The target is the probable cyclic pyranopterin monophosphate synthase (moaC) from Pyrobaculum aerophilum.

Target sequence: MIVDISKKPDVFRYARASANADVKKCNTAVAAKAATVASRYLPFLHPLPLSATAWCKDGKFYVEGIAHWQTGVEMDVLFGVLVGLLGSGAVKIENLRVEIKQKQTTPPIIENVNTSEAPITREGDLVASAYGRMKVVNLDIVKNPVEKGHPIYAAQTAAALNAKRLCELLGGPCPSVQHFKIEIITSDSVEVRTFIKARDITPAPEALFSAGVALLTIWDMIKKYEKDENGQYPYTYISELHLD

Starting nanobody (VHH) binder, numbered sequentially along its chain: EVQLVESGGGLVQPGGSLTLSCAASGFTFSSYDLAWYRQAPGKKRELVAWINEGGNIVYMKSVKGRFTISRDNAKNSVYLQMNSLRAEDTAVYYCAAEYNQDWIDYWGQGTLVTVSS

Folding the sequences together gives this model.
Amino acid sequence: MIVDISKKPDVFRYARASANADVKKCNTAVAAKAATVASRYLPFLHPLPLSATAWCKDGKFYVEGIAHWQTGVEMDVLFGVLVGLLGSGAVKIENLRVEIKQKQTTPPIIENVNTSEAPITREGDLVASAYGRMKVVNLDIVKNPVEKGHPIYAAQTAAALNAKRLCELLGGPCPSVQHFKIEIITSDSVEVRTFIKARDITPAPEALFSAGVALLTIWDMIKKYEKDENGQYPYTYISELHLD
Amino acid sequence: EVQLVESGGGLVQPGGSLTLSCAASGFTFSSYDLAWYRQAPGKKRELVAWINEGGNIVYMKSVKGRFTISRDNAKNSVYLQMNSLRAEDTAVYYCAAEYNQDWIDYWGQGTLVTVSS
């Protein structure tokens, strides 16, 4: 279910997300673009008119966004970080998290306006596997249906659809997916494994993307229970996401 | 003017029971999610129980099986039935209202629950 927000007022919504990754050159243009279209990929996000910027500093990749709208923008900027890092050639991502989210009656200032673009290349094996882990406060909620649907089943479906859609965001040739498999386990955290076989072009970025989308779909479906009293996520984040 | 007014707090023995009530005004109650939060001395405010506009309920692990949240849309009220109370349940309990997502839109003033011998 896409939740009914028809009665909520517009206010300025700000969020900044980050992750650690070792990349040679940051594709901040892809990240900013991806954040603006995140609702096309994460199935329960409301569309909104997002302005976004991205940057790298000291081994971290950042996306921030602002919208004057009815819903927060933290999932959109998290998606932007994920796609931006994949567009930068990342094979290992750590601590993908919301650093801060805010709502205000006056416009916040976005201070980081410079973006860059890097060429996107694809070399590697035609079989790829990825692993992801997300820390959550409320594991029992993940195991059961919520108002938006069942988090695990929704994540499996979103991942399968998105395994074929990363190239829409990266602008390169698409792997022809021949097989896709996903496993989601709730231990002391939410763990995901994806497996992809493709023709002609490595699906390694798609293995990472589909794992990340699964975790972000779960996060979006449970997010109202994960927030502290100030609306922040001090204990909810994707701790690791990497190729096997 | 939006108001959330908690009542029913007090001193109770371990193993005892208490019912908290929260009366709401100034918004369309039936369209909002309602929640109980609590804050013990020196600790951060934590979620206790959540009930959405459709009646779906979530409990935190520490209270599941002992506490029951309910809502009465005709009376614009949300309740927390607390059974098998423990010393660690001692806190100020807050009623909260949220419209369909991301932030608590309205907070009550809180009501103190003390569980002590």

All structures and outcomes here come from computation, and none has been measured.

## Step 1: W50D

Q: What happens when W50D replaces a tryptophan in the binder's CDR2 with aspartate?

A: The edit is predicted to be neutral, so the starting design remains the baseline. Trp50 rests against the target's Lys224 and Tyr225. Asp50 cannot be placed reliably, so the contacts do not explain why losing the ring is tolerated.

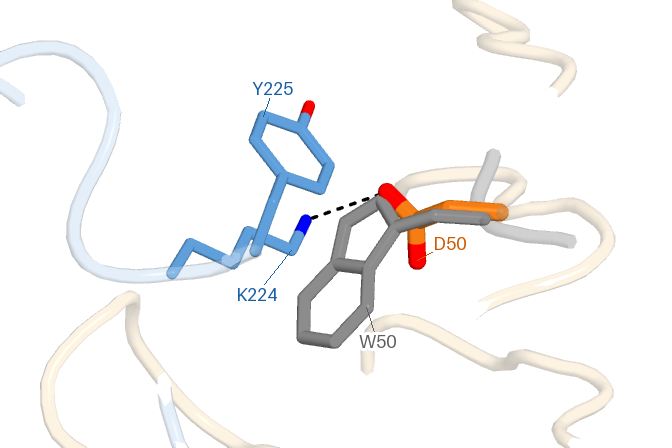
W50D, with the old side chain in gray, the new one in orange, and target residues Lys224 and Tyr225 in blue. Dashes in these pictures mark polar contacts in a single prediction; the description keeps to bonds found in a majority of the models.

## Step 2: Y99E

Q: How does the binder fare with Y99E, an acid in place of an aromatic residue in CDR3?

A: It is predicted to be probably deleterious, and Tyr99 stays. The tyrosine lies along the target's Ile5, Lys7 and Lys8 and hydrogen-bonds to the Lys7 backbone. Glutamate's position is uncertain, but it may cover this stretch less well than a broad ring.

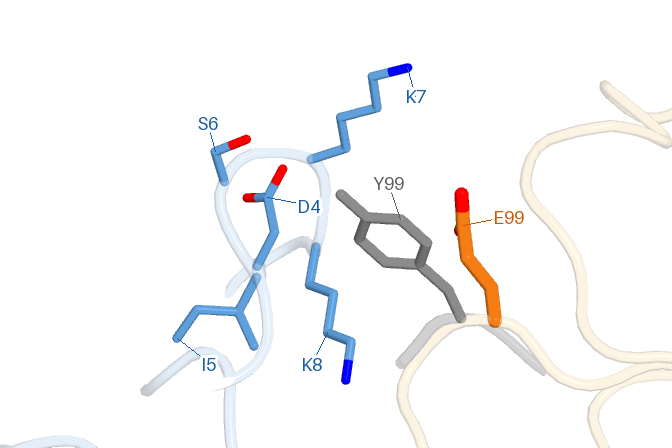
Y99E beside target residues Asp4 through Lys8.

## Step 3: Q101M

Q: Q101M exchanges a CDR3 amide for nonpolar methionine. What is the effect?

A: The edit is expected to reduce affinity and is dropped. Gln101 hydrogen-bonds through its backbone to the target's Lys227, while the methionine has no dependable modelled position. A nonpolar side chain may be a poor match for these lysine-rich surroundings.

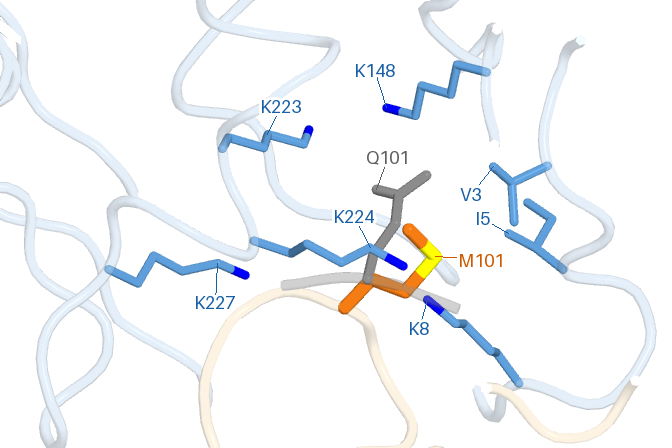
Q101M with target residues including Lys148, Lys223 and Lys227.

## Step 4: Q101E

Q: What does Q101E, placing glutamate at the same position, do?

A: It is expected to enhance affinity greatly and enters the baseline. In place of the backbone bond to Lys227, Glu101 forms salt bridges with the target's Lys148 and Lys223, touches Val3 and bonds through its backbone to Lys8. The charge pairing probably outweighs having the target's Asp220 nearby. Next door, binder Asp102 gains a salt bridge to target Lys103 and escapes the like charge of Glu74, though it loses its bond to Gly72.

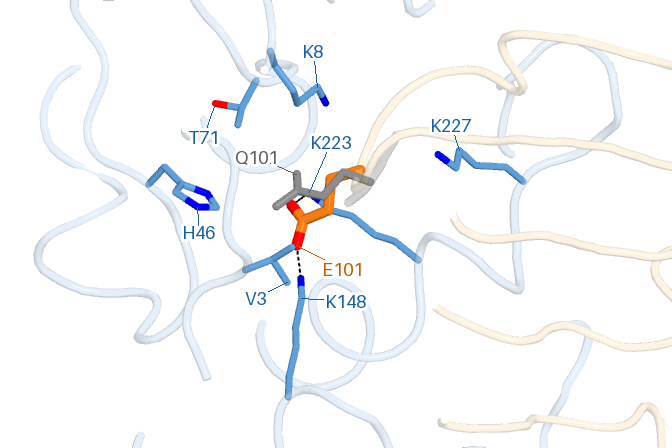
Q101E among target residues including Val3, Lys8, Lys148 and Lys223.

## Step 5: V58F

Q: In CDR2, V58F swaps valine for phenylalanine. How does this compare with the baseline?

A: It is predicted to be strongly deleterious, so valine is retained. Val58 sits against a hydrophobic patch formed by the target's Ile141 and Tyr225. No reliable placement emerges for Phe58, whose rigid ring may be too large for the space.

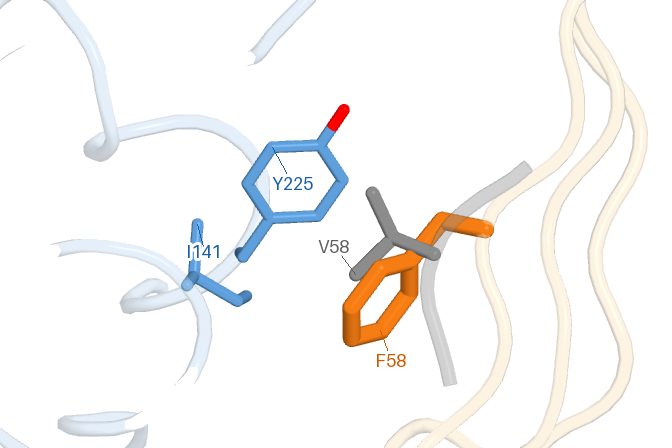
V58F next to target residues Ile141 and Tyr225.

## Step 6: E101R

Q: What follows when E101R reverses the charge at this CDR3 position?

A: A large reduction in affinity is expected, and the baseline keeps Glu101. Arginine cannot reproduce glutamate's salt bridges to the target's Lys148 and Lys223. Its own position is unresolved, but repulsion is plausible: a preference for negative charge fits the glutamine, methionine, glutamate and arginine results together.

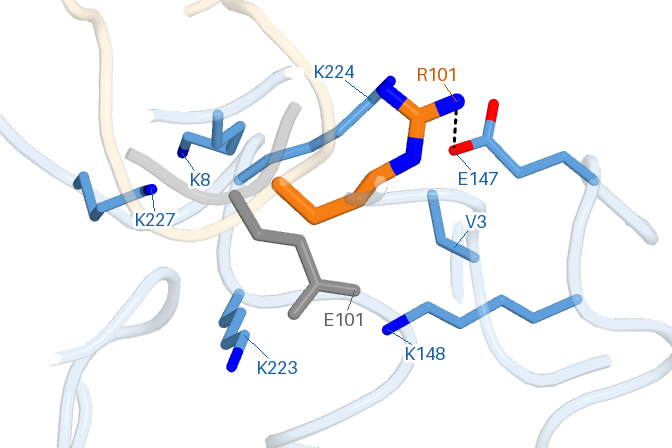
E101R with target residues including Lys8, Lys148 and Lys223.

## Step 7: W50H

Q: W50H puts histidine in place of the CDR2 tryptophan. What is the outcome?

A: This edit is predicted to be beneficial and is carried forward. His50 keeps the contact with the target's Tyr225 but gives up Lys224, which now meets binder Glu101. Framework Met60 also loses touch with target Asn138. The smaller ring may let Lys224 settle against CDR3. Aspartate, also small, was neutral here, but it lacks a ring and was tried before Glu101 was present.

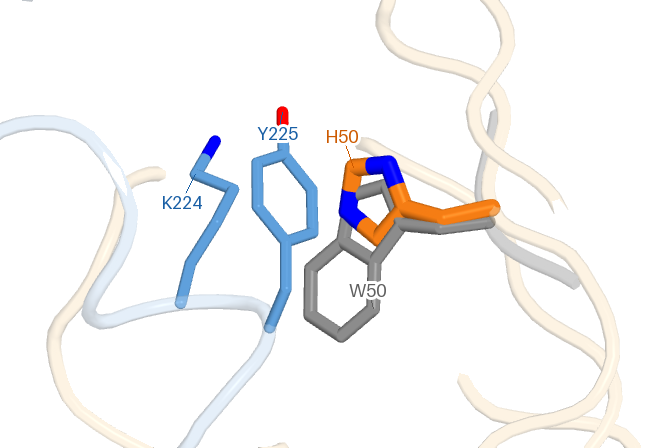
W50H beside target residues Lys224 and Tyr225.

## Step 8: N100Q

Q: How does lengthening a CDR3 amide side chain with N100Q turn out?

A: It is expected to reduce affinity, leaving the baseline unchanged. Asn100 contacts the target's Ile5 and Lys8, whereas Gln100 meets Val3, Asp4 and Lys8 and hydrogen-bonds to the Asp4 backbone. Although some neighboring contacts are gained, binder Glu101 leaves target Lys224, and binder Asp102 loses its backbone bond to target Lys101. Those losses may matter, but the contacts give no clear cause.

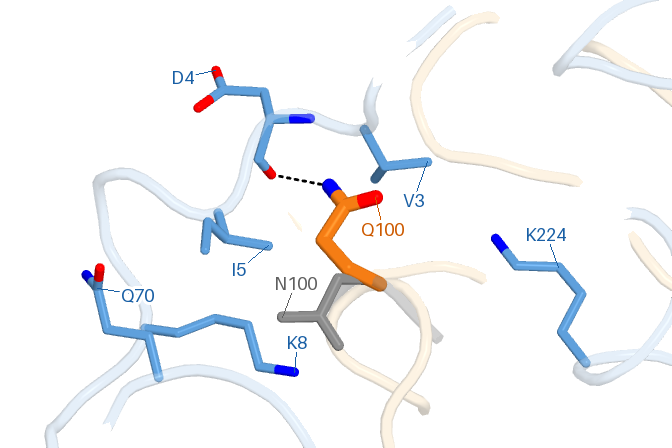
N100Q with target residues including Val3, Asp4, Ile5 and Lys8.

## Step 9: N100Y

Q: What about an aromatic ring at that position, with N100Y?

A: The prediction is neutral, and the edit is not kept. Tyr100 retains the target's Ile5 and Lys8 as partners and adds Val3 and His46, while binder Glu101 loses Val3. Binder Asp102 again loses its bond to target Lys101, so that loss alone is unlikely to explain the glutamine result.

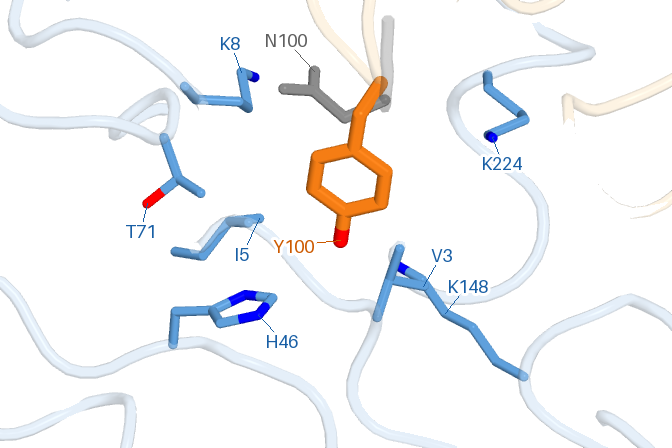
N100Y among target residues including Val3, Ile5, Lys8 and His46.

## Step 10: Y99W

Q: Y99W trades one CDR3 aromatic residue for another. What results?

A: Affinity is expected to stay about the same, so Tyr99 remains. Tryptophan still lies against the target's Lys7 and Lys8, exchanging Ile5 for Pro9. Alongside the probable penalty for glutamate, this suggests that either broad ring suits the surface.

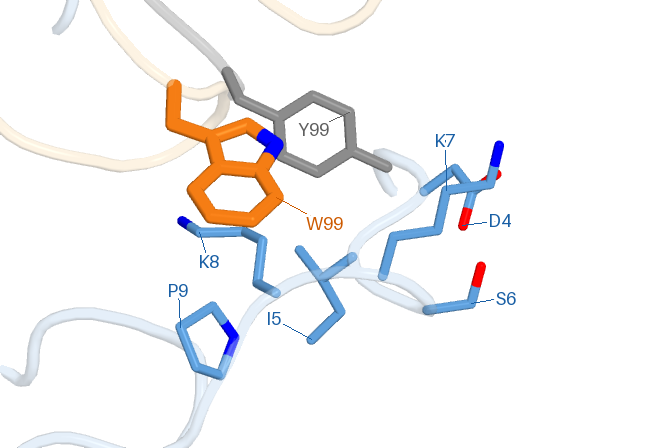
Y99W along target residues Asp4 through Pro9.

## Step 11: N100G

Q: What is the effect of N100G, which removes a CDR3 side chain altogether?

A: It is predicted to be strongly beneficial and joins the baseline. Asparagine's contacts with the target's Ile5 and Lys8 disappear, and the Gly100 backbone hydrogen-bonds to Lys224. Binder Tyr99 gains hydrogen bonds to target Asp4 and Lys8, and binder Asp102 bonds to target Thr71. Since bulky tyrosine was tolerated, size alone is an unlikely explanation. Glycine's backbone freedom may instead help the loop seat its neighbors.

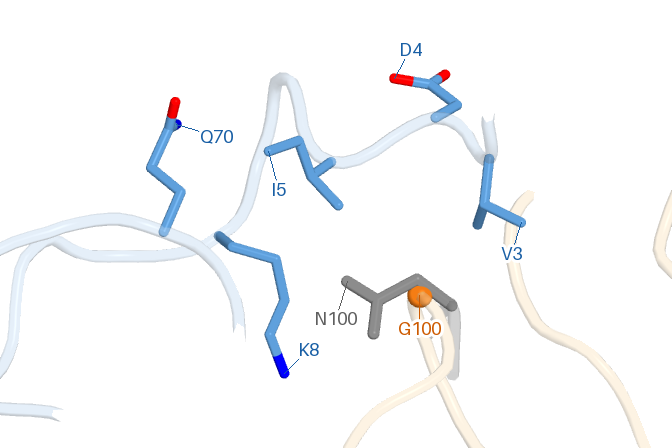
N100G with target residues Val3, Asp4, Ile5, Lys8 and Gln70.

## Step 12: W103D

Q: Further along CDR3, W103D replaces tryptophan with aspartate. How does the design respond?

A: The edit is predicted to be neutral, and the baseline keeps Trp103. The ring covers the target's Gly72, Lys101, Gln102 and Lys103, while aspartate forms salt bridges with Lys101 and Lys103. Lysine offers both a hydrocarbon stem and a charged tip, so charge pairing may compensate for lost packing.

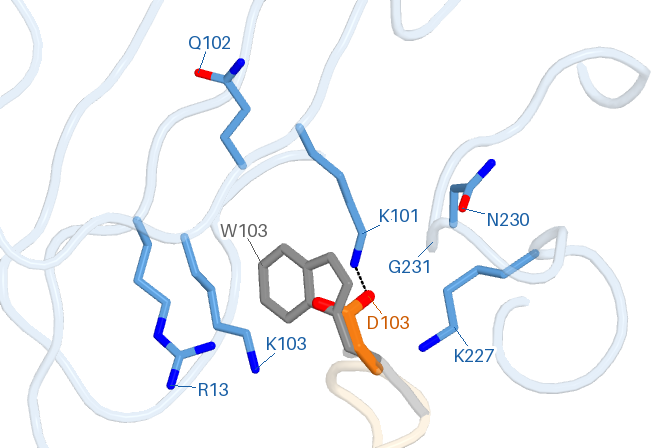
W103D near target residues including Lys101, Gln102 and Lys103.

## Step 13: D102Q

Q: What comes of D102Q, which turns a CDR3 acid into a longer, uncharged amide?

A: Little change in affinity is expected, and Asp102 stays. Aspartate forms a salt bridge with the target's Arg13 but sits near the like-charged Glu74. Glutamine gives up the bridge and hydrogen-bonds to Glu74, preserving the bonds to Thr71, Gly72 and Lys101. Gain and loss appear to cancel.

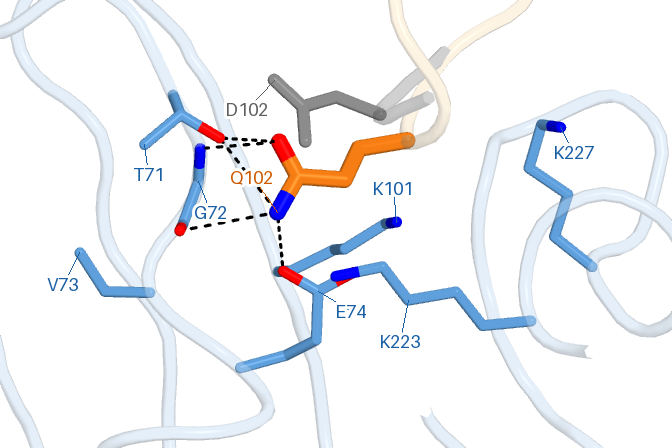
D102Q with target residues including Thr71, Gly72, Glu74 and Lys101.

## Step 14: V58I

Q: V58I adds a carbon to the branched CDR2 side chain. What does it do?

A: It is predicted to be neutral and is not adopted. Isoleucine touches the target's Ile141 and Tyr225 just as valine does, although binder Glu101 and Asp102 lose their respective contacts with target Lys224 and Arg13. The patch seems to accept a modest enlargement, though not phenylalanine's ring.

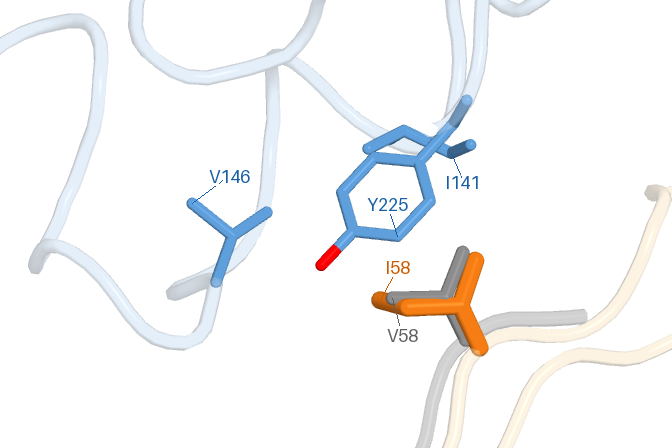
V58I beside target residues Ile141, Val146 and Tyr225.

## What the predictions favor

The best design overall carries W50H+N100G+Q101E, which together are expected to enhance affinity greatly over the start.

Final sequence: EVQLVESGGGLVQPGGSLTLSCAASGFTFSSYDLAWYRQAPGKKRELVAHINEGGNIVYMKSVKGRFTISRDNAKNSVYLQMNSLRAEDTAVYYCAAEYGEDWIDYWGQGTLVTVSS

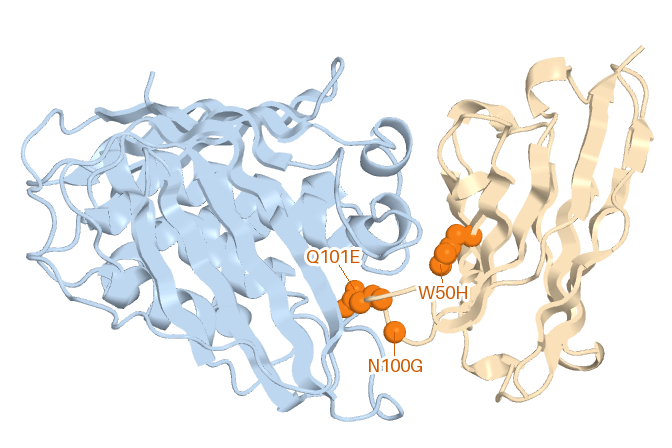
The whole final complex, with the target pale blue, the binder pale orange and the side chains that differ from the start as orange spheres.

Against this lysine-rich surface, the predictions favor a CDR3 with glutamate at 101, paired with the target's Lys148 and Lys223, and glycine at 100, which may let the loop settle. An aromatic residue suits position 99, against target Lys7 and Lys8. Binder positions 102 and 103 are more permissive, accepting aspartate or glutamine and tryptophan or aspartate, respectively. In CDR2, they favor histidine at 50 against the target's Tyr225, and valine or isoleucine at 58 against Ile141 and Tyr225.

The predictions argue against arginine or methionine at binder position 101, phenylalanine at 58, glutamine at 100 and probably glutamate at 99.